# Side-chain recognition between a minibinder and NapD

The target is the chaperone NapD from Azospirillaceae, or possibly one domain of it.

Target sequence: MTAPPTRPDTAAGELHIASLLVQVRPDREAAVRTALAAMPGTEIALQERAKMVVTLEGPDEGWIAGRMSDIQHLDGVLAALLVFHHAGPAEAGAI

Starting minibinder sequence: SLEEILKNPEGVLELLKELLADDPEAARLFEKAKNDPEFVAFHREEAKKYIKNIEEIRKMVDDPDIFRLIEKAILKNFKLSTRHWLRRNQ

In silico complex, binder last:
Amino acid sequence: MTAPPTRPDTAAGELHIASLLVQVRPDREAAVRTALAAMPGTEIALQERAKMVVTLEGPDEGWIAGRMSDIQHLDGVLAALLVFHHAGPAEAGAI
Amino acid sequence: SLEEILKNPEGVLELLKELLADDPEAARLFEKAKNDPEFVAFHREEAKKYIKNIEEIRKMVDDPDIFRLIEKAILKNFKLSTRHWLRRNQ
Repeated sequence: MTAPPTRPDTAAGELHIASLLVQVRPDREAAVRTALAAMPGTEIALQERAKMVVTLEGPDEGWIAGRMSDIQHLDGVLAALLVFHHAGPAEAGAI
Repeated sequence: SLEEILKNPEGVLELLKELLADDPEAARLFEKAKNDPEFVAFHREEAKKYIKNIEEIRKMVDDPDIFRLIEKAILKNFKLSTRHWLRRNQ
């Protein structure tokens, strides 16, 4: 046996990408935008009036669920609806 | 429409080519991968998920301006997931 077969080791975990439709009170738009901008892995992709498309990028499903909960509990957020959720292997360097 | 494009396997590949056009490395990898059965199968399954999600969202939202925002979010997710696939598998 010249060499045992070895599986390539990829240290990378998963990449989760989710999109939320977030509805806010019109008088809280600026405060909600500020709060979202302060959250890592969170981006306002588009906004029209008091409705926002917010994208989340994180390492696992629990992280996504936790960030959704954080957003749902922001003062001024009326609703946060999960529009789309993708999970796949995270980008990693070759070994 | 996005739904009609996603139902057509060749439409999916044309959409991906347009989405990746601003990233020359990803575009080059795509041109090799588009004939790979695993790539095609992966994206066909992703397109089915998007279509199902669009159908469910349409039941809850009937404002065309909001739907346009949702379509843009789906395109961003599709682009990102494809770039990740290409870089890990090429």

All structures here are predictions, and the effect of each mutation is judged from a computed interface rather than measured.

## Binder helices 4 and 5

The first design makes Tyr50Trp in helix 4 of the starting binder, which has no reliable pose and so no contacts to assign. The mutation is computed to be unfavorable. The placement stays uncertain, leaving no structural explanation, and the starting sequence remains the baseline, the best design so far.

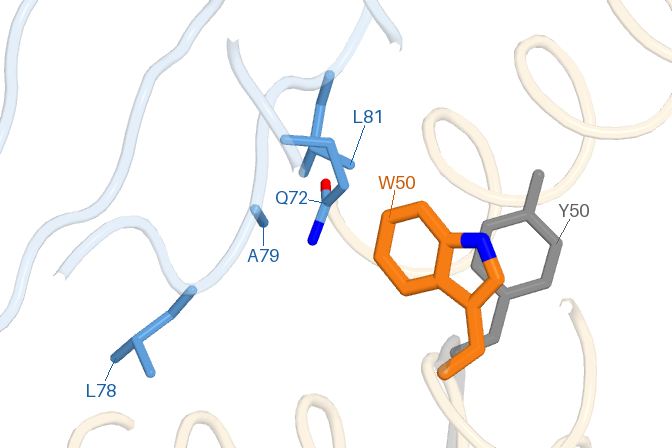
Tyr50Trp with target Gln72, Leu78, Ala79 and Leu81, the old binder laid onto the new pose; in close-ups the old side chain is gray, the new one orange and target residues blue. Here and below, any dashes link polar atoms that lie close in one sampled model; the text counts only contacts that most of the models share.

Lys76Ile changes helix 5, where the lysine likewise has no assignable partner. This is computed to be strongly favorable and becomes the baseline. The binder now settles into a defined pose, with Ile76 against target Ala45. A compact nonpolar side chain probably covers this small hydrophobic surface better than a flexible, charged lysine.

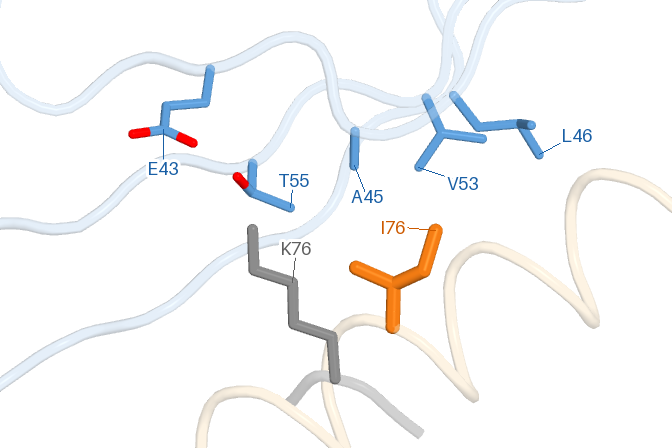
Lys76Ile with target Glu43, Ala45, Leu46, Val53 and Thr55.

## Along the target's strands

Ile66Trp enlarges a helix 5 residue that rests against target Lys51. The computed effect is strongly unfavorable. Trp66 reaches target Leu21 and Gln23 as well as Lys51, but binder Ile70 loses target Leu81. The bulky ring may gain its contacts by disturbing the seating of the helix.

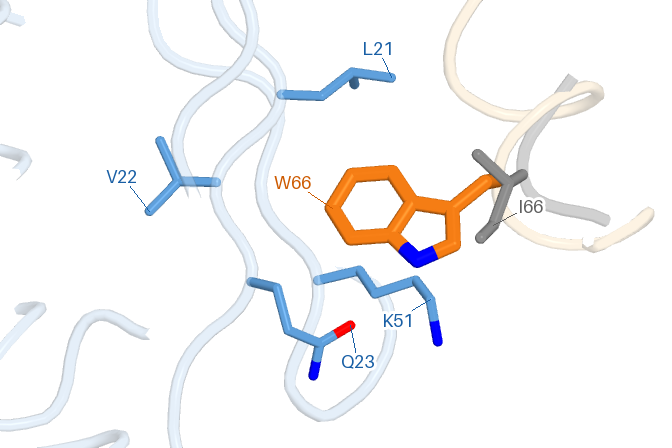
Ile66Trp with target Leu21, Val22, Gln23 and Lys51.

The next design pairs Phe42Tyr with Ala73Phe. Binder Phe42 touches target His86, and Ala73 lies against target Val53 and Val83. Together they are computed to be highly unfavorable, and no dependable pose remains. A phenyl ring may not fit where a methyl group sat, though the tyrosine could also contribute.

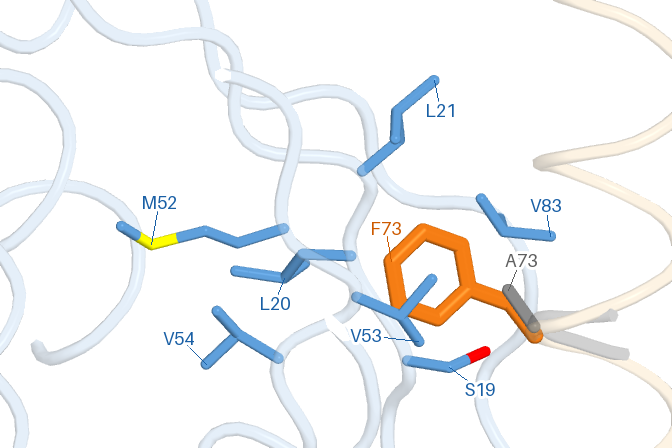
Ala73Phe laid onto the earlier pose, with target Ser19, Leu21, Val53 and Val83.

Lys72Pro, Ile74Met and Ser81Asp all alter helix 5. Lys72 lies on target Leu46 and forms a salt bridge with Glu48, while Ile74 meets target Val83 and Ser81 meets target His86. The trio proves strongly unfavorable in the calculation. Asp81 adds a hydrogen bond to His86 and Met74 shifts to target Phe84, but Pro72 only grazes Leu46, and binder Phe42, Lys49 and Ile70 lose contacts. Proline, which disrupts helical hydrogen bonding, is a plausible culprit.

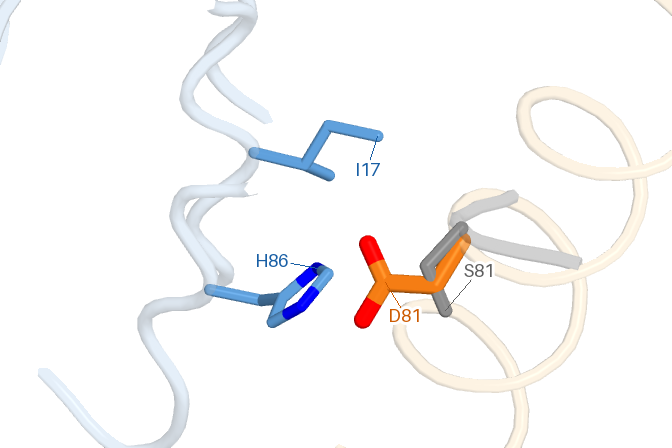
Ser81Asp with target Ile17 and His86.

Glu46Lys, Asp65Glu and Phe78Ala come next. Of the original residues, only Glu46 has a steady partner, hydrogen bonding to target His86. The combination is computed to be favorable, and all three mutations enter the baseline. Lys46 keeps a hydrogen bond to His86 and also lies against it and target Phe84, while Glu65 and Ala78 make no lasting contact. Binder Ile74 gains Phe84, although Ile70 loses target Leu81 and Asn77 loses target Ser19. Lysine's long hydrocarbon stem may suit the two rings, but its share of the gain is not isolated.

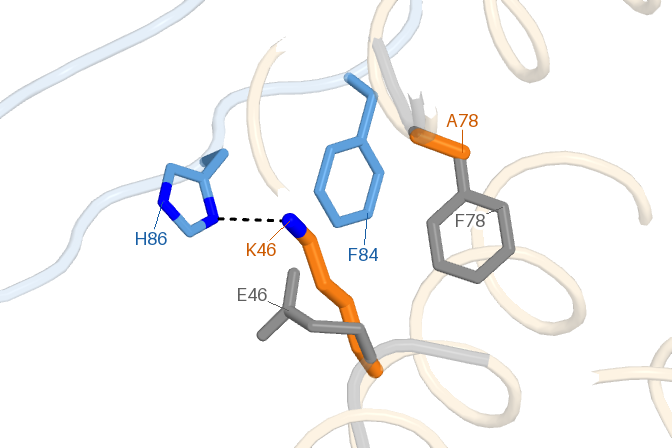
Glu46Lys and Phe78Ala with target Phe84 and His86.

## Around target Ala45, Glu48 and Lys51

Ile66Val shortens the side chain on target Lys51, and Arg68Leu replaces a salt-bridge partner of target Glu48. The pair is computed to be about neutral, so the baseline stands. Val66 still reaches Lys51, whereas Leu68 has no steady partner. The salt bridge appears dispensable, perhaps because binder Lys72 also pairs with Glu48.

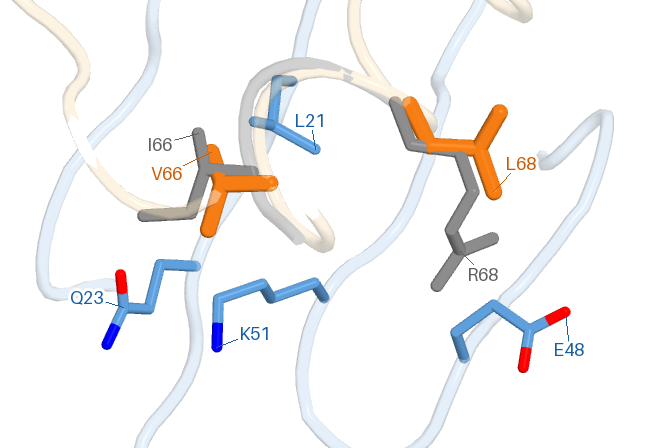
Ile66Val and Arg68Leu with target Leu21, Gln23, Glu48 and Lys51.

Ile76Tyr and His84Tyr place tyrosines where Ile76 covers target Ala45 and Val53 and His84 covers target Leu15 and Ile17. The prediction is strongly unfavorable, and the pose becomes uncertain. Either larger side chain might crowd its site, but this design cannot separate them.

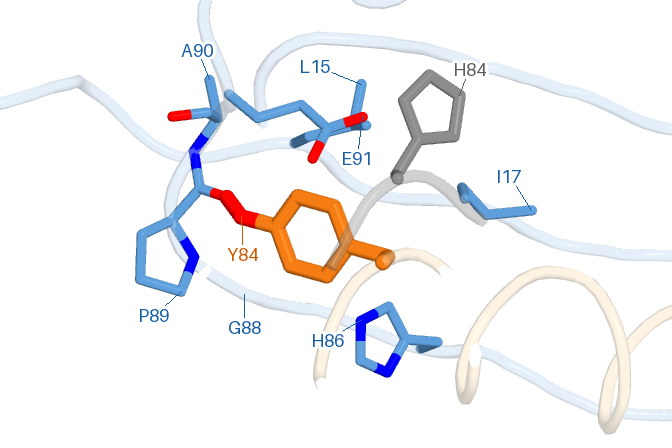
His84Tyr with target Leu15, Ile17, His86 and Pro89.

Another design combines Asn53Thr, Lys72Tyr and Ile76Arg. Binder Asn53 hydrogen bonds to the backbone of target Val83 and touches Phe84; Lys72 meets target Leu46 and Glu48, and Ile76 meets target Ala45 and Val53. Little changes in the computed outcome, and the baseline is kept. Thr53 retains only the Phe84 contact. Tyr72 covers Ala45, Leu46 and Val53 and bonds to the Ala45 backbone, while Arg76 lies on Ala45 and Thr55 and forms a salt bridge with target Glu43. These gains may offset losses that include contacts from binder Ile70, Ala73 and Ile74.

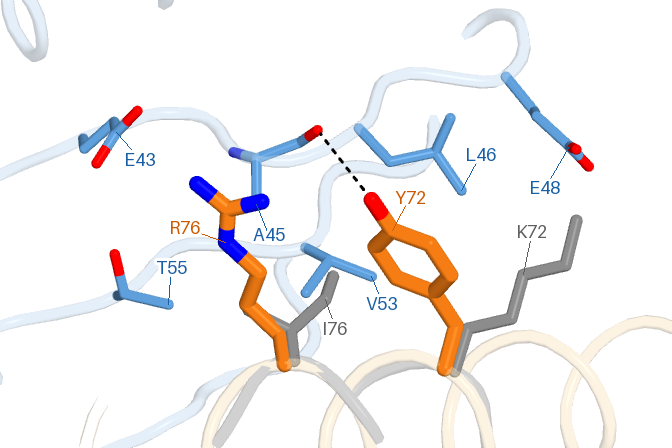
Ile76Arg and Lys72Tyr with target Glu43, Ala45, Leu46 and Val53.

Ile76Lys, made alone, returns the starting residue to the position over target Ala45 and Val53. The reversal is computed to be very unfavorable, and the defined pose disappears. Lysine again seems ill suited to this patch. Charge alone may not explain it, since arginine is tolerated when accompanied by Thr53 and Tyr72.

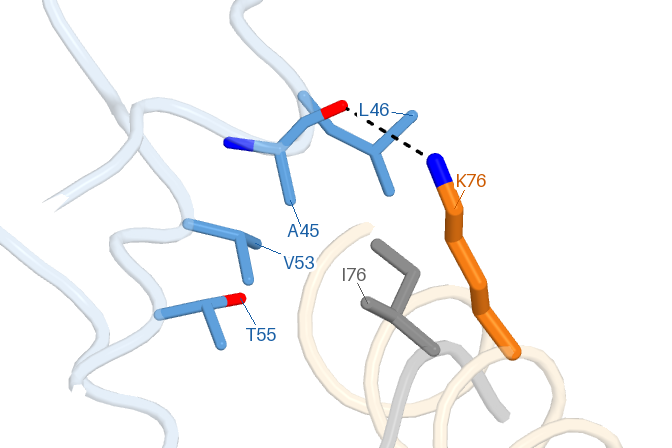
Ile76Lys with target Ala45, Leu46, Val53 and Thr55.

## Target Ile17 and the Leu81–His86 strand

Leu80Val and His84Met alter neighboring turns of helix 5, where Leu80 touches target Ile17 and Thr55 and His84 touches target Leu15 and Ile17. A large unfavorable effect is computed, with no reliable placement of the binder. Valine is shorter than leucine and a poorer helix former, and methionine lacks histidine's ring, so either could weaken the cover over Ile17.

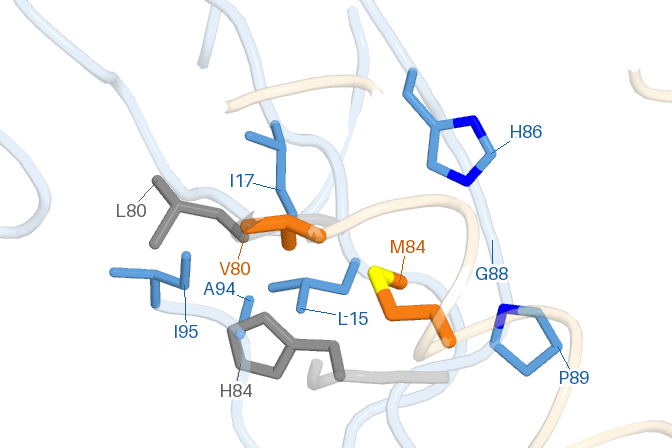
His84Met and Leu80Val with target Leu15, Ile17, His86 and Pro89.

Asn77Ser shortens a binder residue that hydrogen bonds to the backbone of target Ile17 and touches target Phe84. This single mutation is computed to be strongly unfavorable. Ser77 keeps Phe84 but bonds to target Ser19 instead. Binder Ser81 and His84 gain contacts, while Lys46 loses target His86 and Lys49 loses Phe84. Asparagine's longer amide probably reaches the target backbone in a way that helps align both helices.

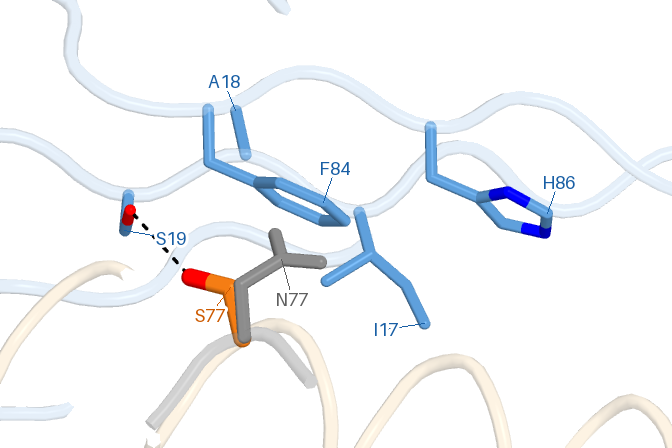
Asn77Ser with target Ile17, Ser19, Phe84 and His86.

Lys46Ile, Ile57Gln and Ile66Val change residues that contact target Phe84 and His86, Val83, and Lys51, respectively. The set is computed to be roughly neutral and is not carried forward. Ile46 touches His86 without a hydrogen bond, Gln57 only brushes target Leu82 and Val83, and Val66 keeps Lys51. Binder Asn77 gains a bond to target Ser19 as several packing contacts elsewhere lapse. Neither the hydrogen bond at position 46 nor close packing at 57 seems essential here.

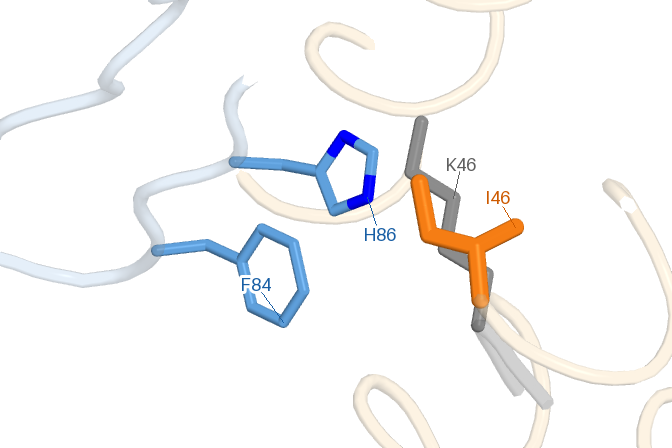
Lys46Ile with target Phe84 and His86.

Ile57Phe enlarges the residue on target Val83, while Lys72Met removes the charge from the one meeting target Leu46 and Glu48. The computed result is favorable, making this pair part of the baseline. Phe57 spans target Leu81 and Val83, and Met72 keeps Leu46 without the salt bridge. Binder Glu65 now pairs with target Arg49 and Asn77 bonds to the backbone of target Phe84, although Ile70 and Ile74 give up contacts. Better nonpolar matching is a likely reason, but neither mutation can be credited alone.

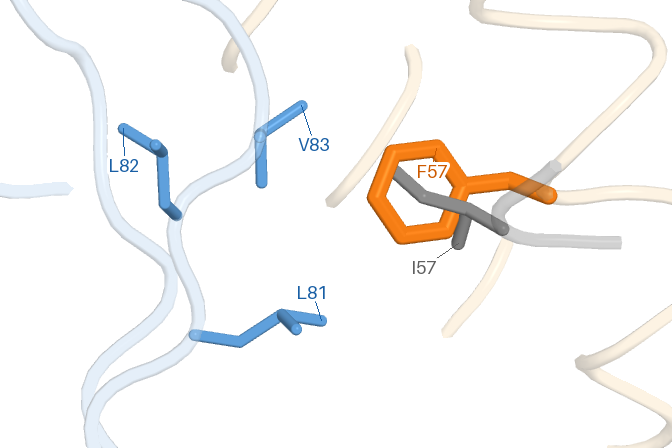
Ile57Phe with target Leu81, Leu82 and Val83.

Phe57Met, Arg68Glu and Leu80Val replace the residues on target Leu81 and Val83, Glu48, and Ile17 and Thr55, respectively. This design is computed to be highly unfavorable. Met57 retains only Leu81, Val80 only Ile17, and Glu68 has no steady partner. Binder Asn77 and Arg88 lose bonds to the target backbone, despite new packing by Ile70 and Ile74. Thinner packing and repulsion between Glu68 and target Glu48 may both contribute.

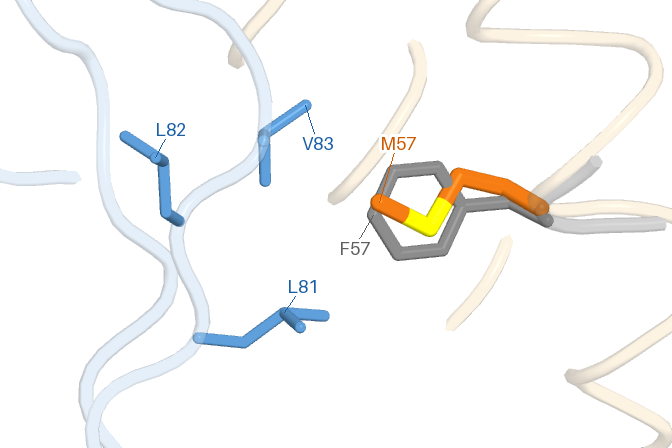
Phe57Met with target Leu81, Leu82 and Val83.

Asn53Glu and Ala73Lys introduce charges near target Val83. Asn53 bonds to its backbone and touches target Phe84; Ala73 sits on target Val53 and Val83, with a backbone hydrogen bond to target Ser19. The pair comes out strongly unfavorable, without a trustworthy predicted pose. Lysine probably overfills the alanine's site, as phenylalanine may have, and glutamate cannot donate asparagine's hydrogen bond.

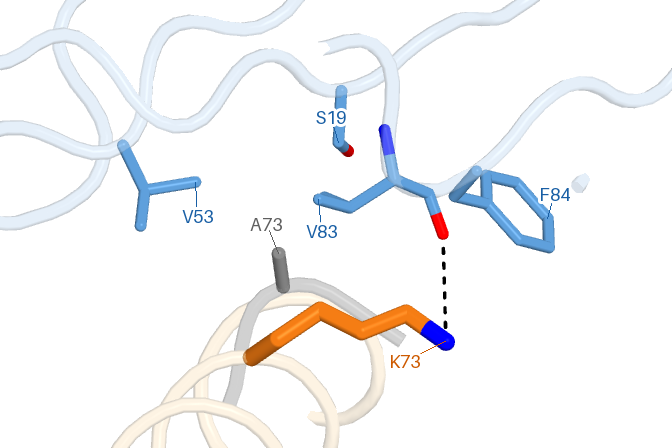
Ala73Lys with target Ser19, Val53, Val83 and Phe84.

In the next design, Lys46Gly, Tyr50Arg and Ile74Lys replace the partners of target His86, Phe84 and Val83, respectively. The computed effect is sharply unfavorable. Gly46 makes no steady contact and binder Arg88 loses its bond to target Pro89, yet Arg50 keeps Phe84 and Lys74 touches both Val83 and Phe84. The contacts explain little of so large a drop; charges against a nonpolar surface, or glycine loosening helix 4, might account for it.

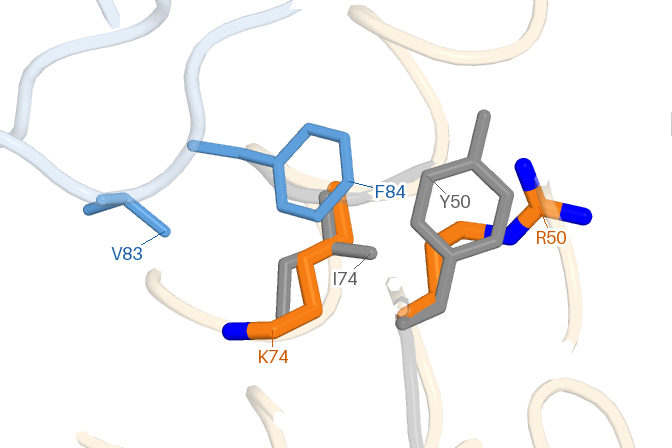
Ile74Lys and Tyr50Arg with target Val83 and Phe84.

## Target Ala45 and Leu15

Ile76Tyr is now made alone, replacing the isoleucine on target Ala45 and Val53. It is computed to make little difference, and the baseline keeps Ile76. Tyr76 touches Ala45 and bonds to its backbone, perhaps compensating for the lost Val53 contact. Binder His84 gains target Glu91, while Arg88 loses its Pro89 bond. This tolerance casts suspicion on His84Tyr in the earlier tyrosine pair, although the baseline has since changed.

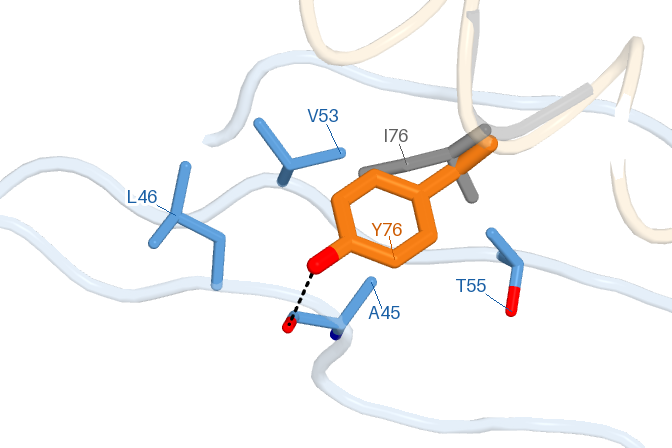
Ile76Tyr with target Ala45, Leu46, Val53 and Thr55.

Leu80Pro, His84Pro and Arg87Thr alter the end of helix 5. Leu80 covers target Ile17 and Thr55, His84 touches target Leu15, and Arg87 has no steady partner. Computation finds the combination strongly unfavorable and yields no dependable pose. Two prolines probably break the helix that presents these side chains.

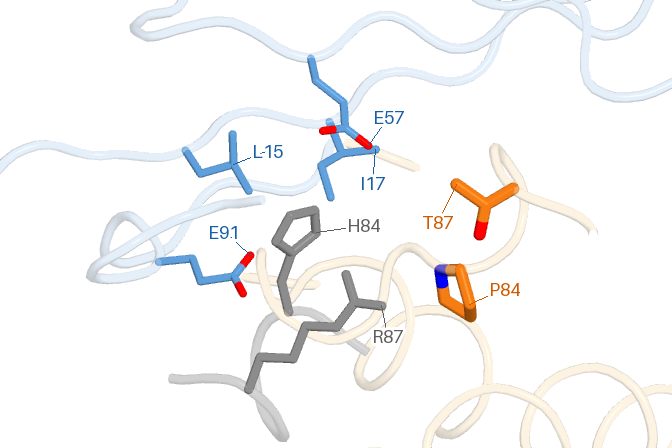
His84Pro and Arg87Thr laid onto the earlier pose, with target Leu15, Ile17, Glu57 and Glu91.

## The whole interface

The best design carries Glu46Lys, Ile57Phe, Asp65Glu, Lys72Met, Lys76Ile and Phe78Ala. It is computed to be far more favorable than the start, with a confidently predicted interface.

Final sequence: SLEEILKNPEGVLELLKELLADDPEAARLFEKAKNDPEFVAFHREKAKKYIKNIEEFRKMVDDPEIFRLIEMAILINAKLSTRHWLRRNQ

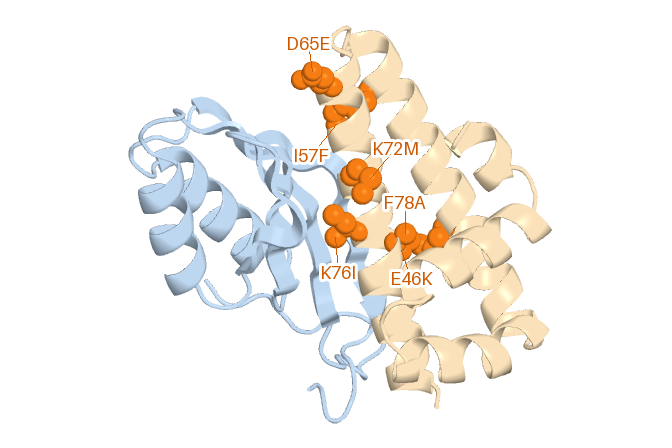
The final complex, with the target pale blue, the binder pale orange and side chains that differ from the start as orange spheres.

The predictions favor two helices laid against NapD's strands, with largely nonpolar packing. The clearest single preferences are binder Ile76 over target Ala45 and Val53, where tyrosine is tolerated but lysine is not; the Asn77 amide reaching the backbone of target Ile17 and Phe84; and a modest aliphatic residue at binder position 66, rather than tryptophan, beside target Lys51.

Combined mutations give less certain support for a small Ala73 against target Val53 and Val83, nonpolar Ile74 on Val83, and Leu80 and His84 over the target's Leu15–Ile17 stretch. They also favor binder Phe57 on target Leu81 and Val83, Met72 on target Leu46, and Lys46, Tyr50 and Asn53 along target Val83–His86. Either salt bridge to target Glu48 appears expendable. The predictions argue against prolines in helix 5, bulk at position 73 and new charges on the nonpolar center, and extra contacts are no assurance of a better computed interface when they displace existing ones.